# Pairing a minibinder with a strand of a thioesterase domain

An exposed β-strand poses an awkward chemical problem. Its backbone amides and carbonyls can hydrogen-bond to water, so a binder must replace those bonds while also accommodating the side chains nearby. In this target, a thioesterase domain-containing protein from Pseudomonadota, those side chains were a mixture of charged, polar and greasy groups.

Target sequence: MNNKGALLSHSVEIEIPFHDCDPMNVVWHGNYPRYLEIARCELLRIFDYDYLQMKDSGFAWPIVDMQIKYVASAVFTQKIKVAAYLKEYENRLRIDYVITDAISNKRITKASTTQVAVEISSKEMQFVSPPILYEKLAPFLK

Starting binder, 63 residues: GDDDFDDDDDNYISIRFFLELNEDGDFVPRASVKPSNGDGFSEALSIALELMDHFEELFRLNR

A model of the two together, with the target as the first chain:
Amino acid sequence: MNNKGALLSHSVEIEIPFHDCDPMNVVWHGNYPRYLEIARCELLRIFDYDYLQMKDSGFAWPIVDMQIKYVASAVFTQKIKVAAYLKEYENRLRIDYVITDAISNKRITKASTTQVAVEISSKEMQFVSPPILYEKLAPFLK
Amino acid sequence: GDDDFDDDDDNYISIRFFLELNEDGDFVPRASVKPSNGDGFSEALSIALELMDHFEELFRLNR
């Protein structure tokens, strides 16, 4: 349902490592943004506009909004699937995420991030995404 | 489409982090918590406070 209308998507599988967990072998809540980031970077690479290309184009893309819905815990050695869905690009980059157990497909987490372009030289927030983003996405939007 | 973030999960904790413009023209981080029921509020707040303490490190990877 939350994947409806996604322009692009990508999933990664992560095996939960020991050092992401508390003494009860449960993932610390603060590690979930890192899992989101892994999937986001892979998604951005699909259209050749990851953080290095963003900087080279003269724009920073800070996250200005992140929402995380914690539904179930993840534990040491569990394999999780982090799916990222590009939902909006015209004025901001909105990406929605679903994290599931890679075996059972049980939902663990849902999330959303919003990034806006900031011109590095002027530090001005862009209310319309820069043309370079449209150029990078064009091959995938037909 | 409709935002399906608020859909049909029975038990959850939802935490939102966002940047808000203050009186000095600076963006500052804020958090809000929405547990699925009132029993979860204390846990949601504890998680949000832990994450706010690490806000810069958690989001630096996205610069």

All structures and effects described here came from a predictive model rather than from experiment, and real binding may differ.

At the start, the binder's first strand paired with the target strand running from Val64 to Tyr70. Its second helix lay against target Trp28, His29 and Gly30, and its acidic N-terminal segment approached target Lys69, Arg107 and Lys110. Each mutant was made from the best design so far, the incumbent, and compared with it. Mutations were carried forward only when a mutant displaced the incumbent.

## The paired strand and its flanking helices

The first mutation, aspartate 4 to alanine, altered a residue that touched target Asn2 and made a backbone hydrogen bond with Lys110. It was predicted to be neutral. Ala4 had no stable partner on the target, suggesting that the original contacts contributed little.

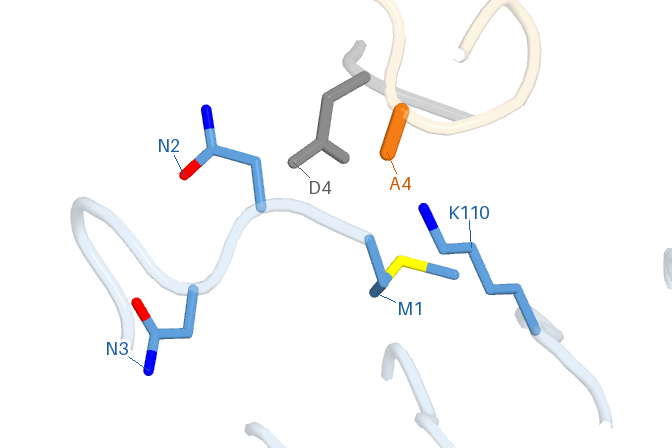
Aspartate 4 to alanine near target Asn2 and Lys110, with the old side chain gray, the new one orange and target residues blue. Throughout, dashed lines are the polar contacts of just the one model drawn; only those that persist from model to model count as bonds in the text.

The next mutant combined asparagine 11 to leucine, isoleucine 15 to valine and leucine 19 to lysine. Asn11 had grazed target Val71, Ile15 had paired with Ile68 and rested on Tyr70, and Leu19 had both paired with and leaned on Val64. Predicted affinity decreased. Leu11 remained peripheral and Val15 preserved its contacts, but Lys19 scarcely reached Val64, and binder Asp9 lost its salt bridges to target Lys69 and Arg107. A charge beside the nonpolar Val64 was a plausible cause, though it was not tested alone.

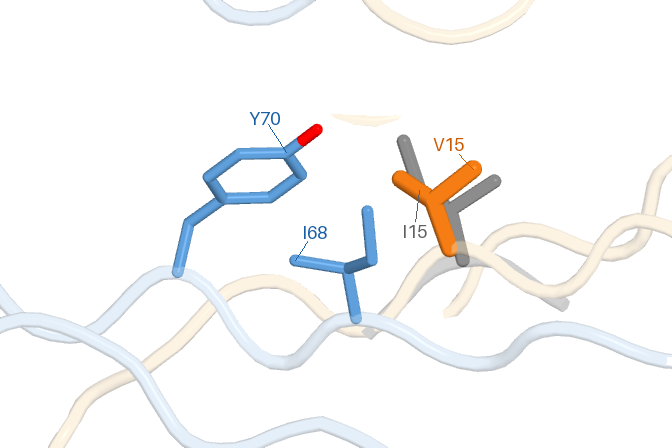
Isoleucine 15 to valine, with target Ile68 and Tyr70.

In the second helix, histidine 54 to isoleucine replaced a ring that lay against target Trp28. This mutant was predicted to bind more tightly and became the incumbent. Ile54 reached target Gly30 and Pro33 as well as Trp28. Binder Phe55 settled onto target Val64 and Asp65, and binder Phe17 onto Met66, although the binder's Ile15 and Phe18 lost some packing. An aliphatic side chain probably suited the glycine and proline surface better than a polar imidazole did.

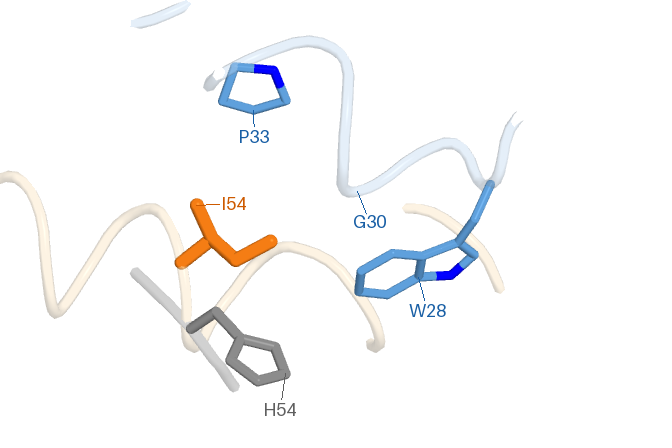
Histidine 54 to isoleucine, with target Trp28, Gly30 and Pro33 and the old binder superposed on the new pose.

Aspartate 8 to glycine, serine 14 to arginine and leucine 19 to valine came together. Asp8 had no regular partner, Ser14 hydrogen-bonded to target Gln67 and touched Lys69, and Leu19 sat on Val64. The combination was predicted to be neutral. Gly8 stayed free, while Arg14 and Val19 reproduced the old contacts, so a smaller hydrophobic residue appeared adequate at position 19.

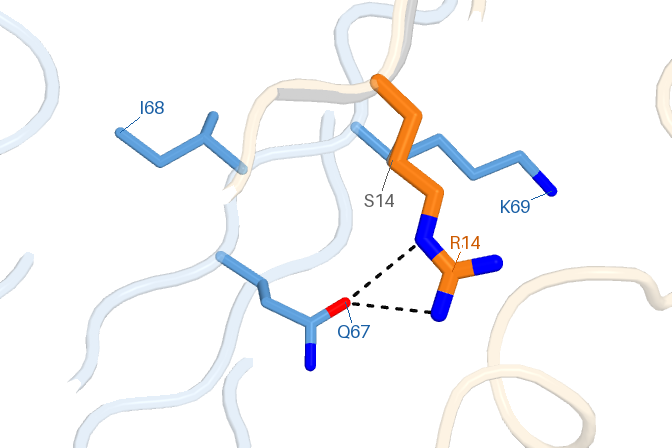
Serine 14 to arginine, with target Gln67, Ile68 and Lys69.

Glutamate 50 to leucine changed a helix residue that hydrogen-bonded to target Trp28. The calculation disfavored it. Leu50 lay against the tryptophan, but its side chain could not accept a hydrogen bond, and the nonpolar contact apparently failed to make up for that.

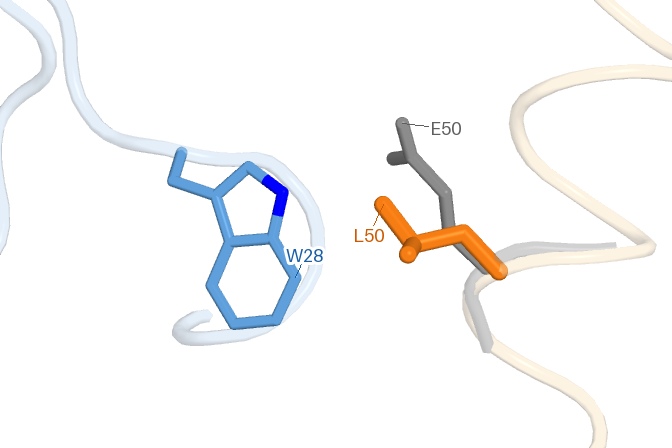
Glutamate 50 to leucine, with target Trp28.

Another mutant carried asparagine 11 to histidine, isoleucine 47 to leucine and leucine 51 to proline. Asn11 had brushed target Tyr70 and Val71, Ile47 had touched His29, and Leu51 had covered His29 and Gly30. The set was predicted to be strongly deleterious, and the binder could no longer be placed reliably. Proline was the likeliest culprit, since it lacks the amide hydrogen needed within a helix, but its effect was not isolated.

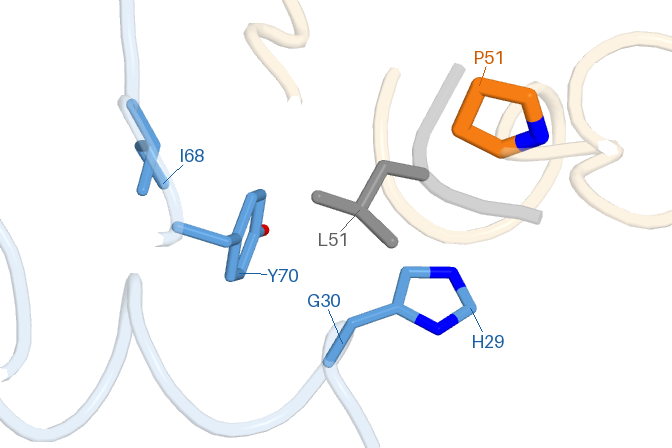
Leucine 51 to proline, with target His29, Gly30, Ile68 and Tyr70.

## Along the strand and around target Val64

Arginine 16 to glycine was accompanied by phenylalanine 59 to valine and asparagine 62 to serine. Arg16 had formed a salt bridge with target Asp65 and lain against Gln67, Phe59 had touched Val64, and Asn62 had contacted Pro62 and bonded to the backbone of Trp61. The mutant was predicted to bind more weakly. The salt bridge and that backbone bond disappeared, as did the bond from binder Ser14 to Gln67, and Val59 only skimmed target Pro62 and Ile63. Glycine may also have loosened the strand, although any of these losses could have mattered.

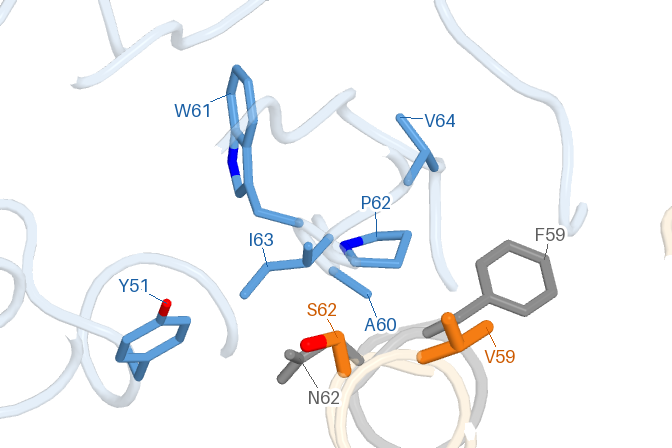
Asparagine 62 to serine and phenylalanine 59 to valine, with target residues including Trp61, Pro62, Ile63 and Val64.

Next came aspartate 8 to glutamate, leucine 19 to phenylalanine and glutamate 43 to arginine. Asp8 had been unengaged, Leu19 had paired with target Val64, and Glu43 had just reached His29. Predicted affinity was essentially unchanged. Glu8 gained a salt bridge to target Arg107, Arg43 made no lasting contact, and Phe19 stayed against Val64 without the backbone bond. Nonpolar contact may have sufficed at position 19, or gains and losses may have cancelled.

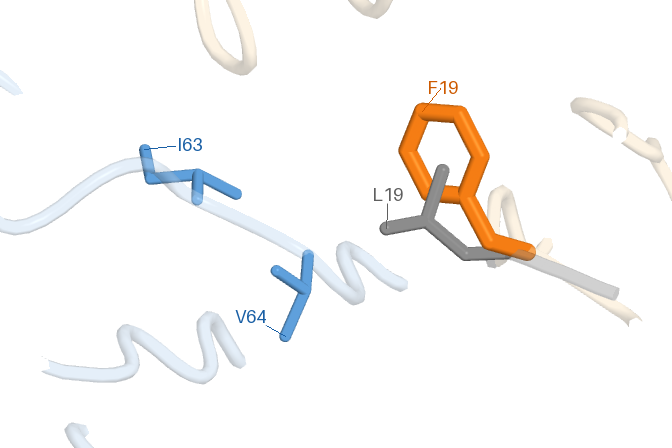
Leucine 19 to phenylalanine, with target Ile63 and Val64.

Phenylalanine 5 to histidine was combined with tyrosine 12 to phenylalanine and isoleucine 15 to methionine. In this incumbent Phe5 had no consistent contact, Tyr12 lay over target Lys69 and Val71, and Ile15 paired with Ile68. The mutations were predicted to impair binding. His5 grazed target Arg107, Phe12 kept its partners and Met15 added contact with Tyr70, while binder Ser14 lost its bond to Gln67. These small shifts did not single out a cause.

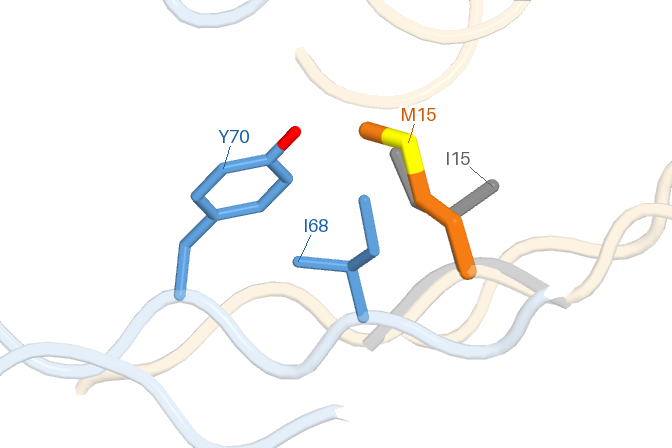
Isoleucine 15 to methionine, with target Ile68 and Tyr70.

Isoleucine 13 to arginine altered a residue whose backbone paired with target Tyr70. Predicted affinity decreased sharply. The backbone bond survived, and although binder Tyr12 slipped off target Val71, the contacts hardly explained so large an effect. Perhaps the β-branched, hydrophobic isoleucine supported the binder's own strand and fold.

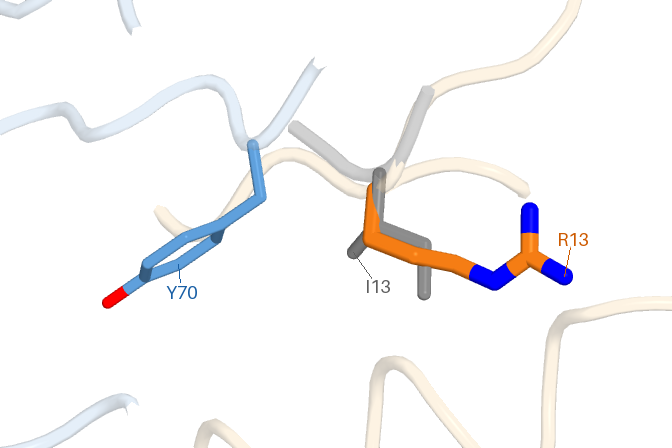
Isoleucine 13 to arginine, with target Tyr70.

Alternating strand positions then changed together: isoleucine 15 to valine, phenylalanine 17 to histidine and leucine 19 to valine. They had paired with target Ile68, Met66 and Val64, respectively, with Phe17 and Leu19 also packing against their partners. The calculation favored this mutant, which became the incumbent. The backbone pairing persisted, His17 gave up the packing on Met66, and binder Phe18 regained contact with target Asp65. Smaller side chains may have let the strands fit together more comfortably. Both valines had appeared earlier without a predicted gain, but in different company, so the histidine could not be given sole credit.

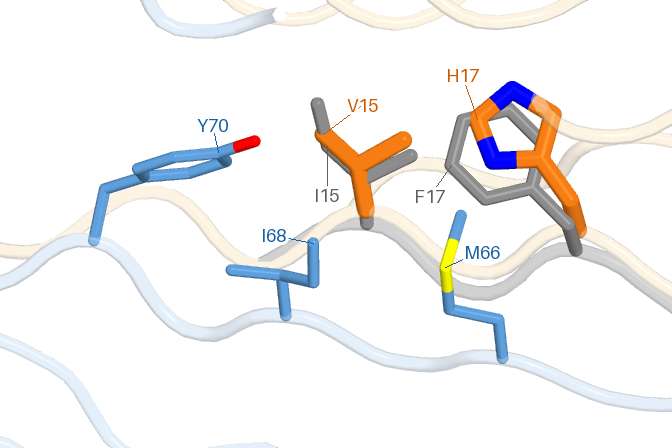
Isoleucine 15 to valine and phenylalanine 17 to histidine, with target Met66, Ile68 and Tyr70.

## The acidic segment and the target's basic patch

Aspartate 6 to phenylalanine replaced an acid in glancing contact with target Lys110. It was predicted to be deleterious. Phe6 rested on target Arg107, while binder Asp9 lost its salt bridges to Lys69 and Arg107, and binder Ser14 left Lys69. The ring may have rearranged the acidic segment without providing enough packing in return.

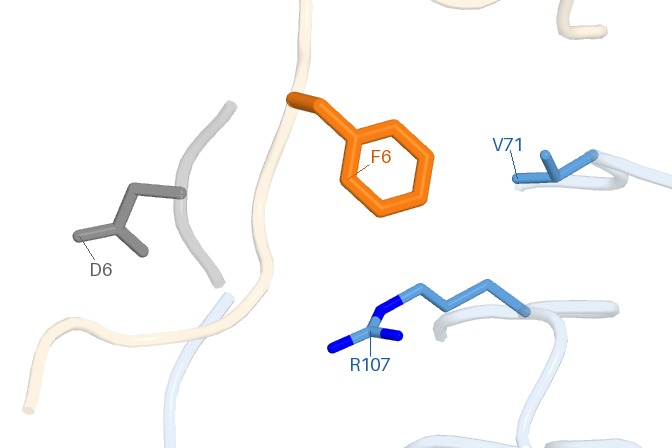
Aspartate 6 to phenylalanine, with target Val71 and Arg107 and the old binder superposed on the new pose.

The following mutant joined phenylalanine 5 to leucine, isoleucine 13 to asparagine and phenylalanine 55 to serine. Phe5 had touched target Met1 and Lys110, Ile13 had paired with Tyr70, and Phe55 had spanned Val64, Asp65 and Met66. Binding was predicted to be much weaker, and no trustworthy arrangement of the complex emerged. Polar residues at positions 13 and 55 plausibly removed hydrophobic support from both fold and interface, consistent with the earlier arginine at 13.

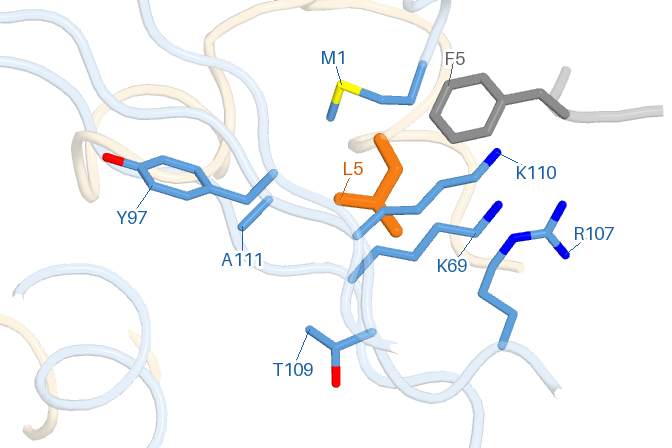
Phenylalanine 5 to leucine, with the mutant superposed on the earlier design's pose near target Met1, Arg107 and Lys110.

Aspartate 6 to phenylalanine then reappeared, alongside asparagine 11 to glutamate and tyrosine 12 to tryptophan. Asp6 had skimmed target Lys110, Asn11 had brushed Tyr70 and Val71, and Tyr12 had covered Lys69 and Val71. This set was predicted to be neutral. Glu11 and Trp12 kept the old contacts, and Phe6 now nestled among target Lys69, Val71, Arg107 and Lys110. Binder Asp9 again lost its salt bridges, so broader packing may have compensated for them.

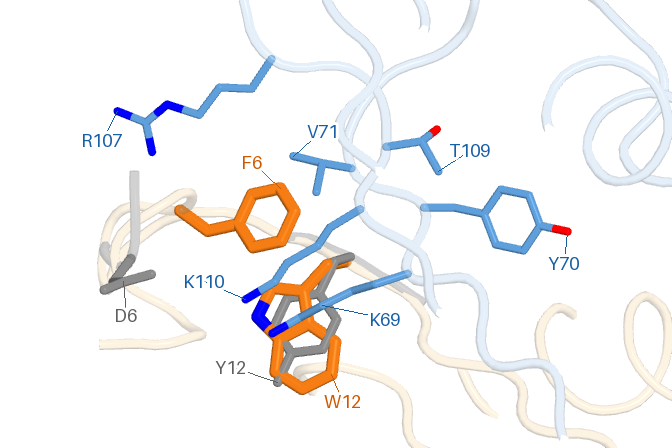
Aspartate 6 to phenylalanine and tyrosine 12 to tryptophan, with target Lys69, Val71, Arg107 and Lys110 and the old binder superposed on the new pose.

Aspartate 6 to leucine came with arginine 16 to lysine and leucine 61 to valine. Asp6 had bordered target Lys110, Arg16 had engaged Asp65 and Gln67, and Leu61 had no settled partner. Predicted affinity decreased. Leu6 touched target Lys69, Val71 and Lys110, Lys16 kept the arginine's contacts, and Val61 stayed free. Binder Asp9 lost its salt bridges, and a new one from binder Asp3 to Lys110 may have been insufficient compensation, though the other mutations could also have contributed.

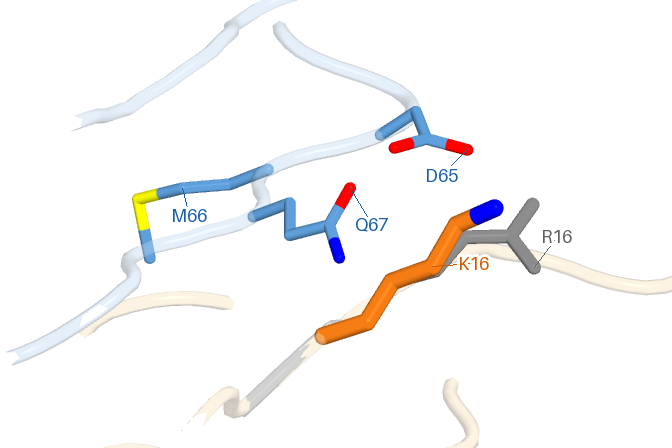
Arginine 16 to lysine, with target Asp65, Met66 and Gln67.

Phenylalanine 5 to arginine, aspartate 6 to threonine and glutamate 50 to lysine were tried together. Phe5 had lain against target Met1 and Lys110, Asp6 had grazed Lys110, and Glu50 had hydrogen-bonded to Trp28. The calculation strongly disfavored the mutant and gave no dependable binding geometry. Added positive charge may have been repelled by the basic patch, and lysine, like leucine before it, offered no side-chain acceptor at position 50.

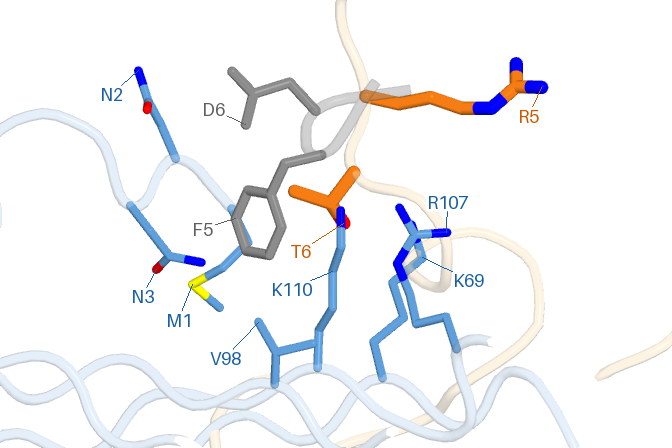
Phenylalanine 5 to arginine and aspartate 6 to threonine, with the mutant superposed on the earlier design's pose near target Met1, Lys69, Arg107 and Lys110.

## The strand and the ends of the second helix

Arginine 16 to serine was combined with valine 19 to alanine and isoleucine 47 to methionine. Arg16 had formed the salt bridge with target Asp65, Val19 had paired with Val64, and Ile47 had touched His29 and Tyr70. The mutant was predicted to bind far more weakly. Ala19 and Met47 retained their partners, whereas Ser16 touched target Gln67 but lost the salt bridge. That loss was the most visible explanation, perhaps compounded by alanine's poorer strand propensity.

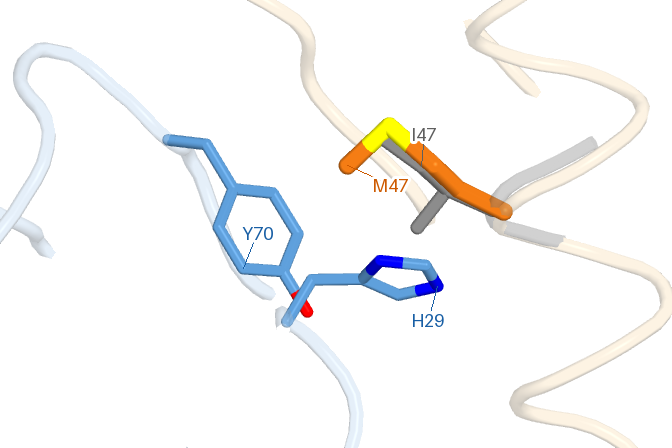
Isoleucine 47 to methionine, with target His29 and Tyr70.

Phenylalanine 59 to arginine replaced a ring lying on target Pro62 and Val64. It was predicted to be neutral, and the incumbent stood. Arg59 only brushed target Pro62 and Ile63, suggesting that aromatic packing at this end of the helix was dispensable.

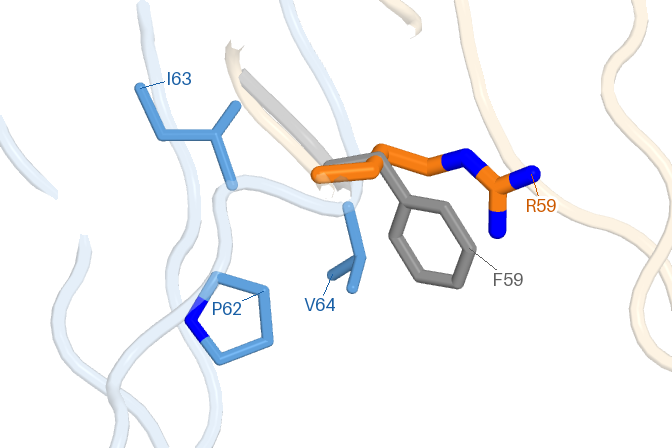
Phenylalanine 59 to arginine, with target Pro62, Ile63 and Val64.

## The interface as a whole

The best design carried histidine 54 to isoleucine, isoleucine 15 to valine, phenylalanine 17 to histidine and leucine 19 to valine. The calculation favored it over the start by a large margin and modelled its interface with confidence.

Final sequence: GDDDFDDDDDNYISVRHFVELNEDGDFVPRASVKPSNGDGFSEALSIALELMDIFEELFRLNR

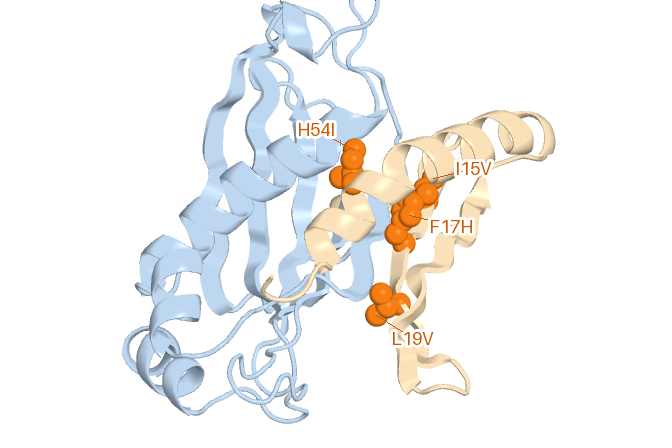
The final complex, with the target pale blue, the binder pale orange and side chains that differ from the start shown as orange spheres.

The predictions favored a binder strand whose residues 13, 15, 17 and 19 paired with the backbone of target Tyr70, Ile68, Met66 and Val64. The preferred side chains were isoleucine at 13 and, as a set, valine, histidine and valine at the other positions. On the strand's opposite face, the favored designs kept a hydrogen-bonding residue at 14 for target Gln67 and arginine at 16 for Asp65.

Along the binder's second helix, the clearest predicted preferences were for aliphatic isoleucine at 54, against target Gly30 and Pro33, and for glutamate at 50, bonded to Trp28. The binder's hydrophobic Ile47, Leu51, Phe55 and Leu58 completed that face. Near the target's basic patch, the favored designs retained an acidic segment including Asp9, and trading its salt bridges for packing at best broke even. Binder positions 4, 8 and 59 appeared tolerant.

The calculation disfavored arginine at binder position 13, leucine at 50 and, on its own, phenylalanine at 6. With less certainty, because the mutations came in groups, it also argued against proline within the helix, small residues at 16, a charge at 19, polar replacements at 13 or 55, and extra positive charge facing the target's basic patch.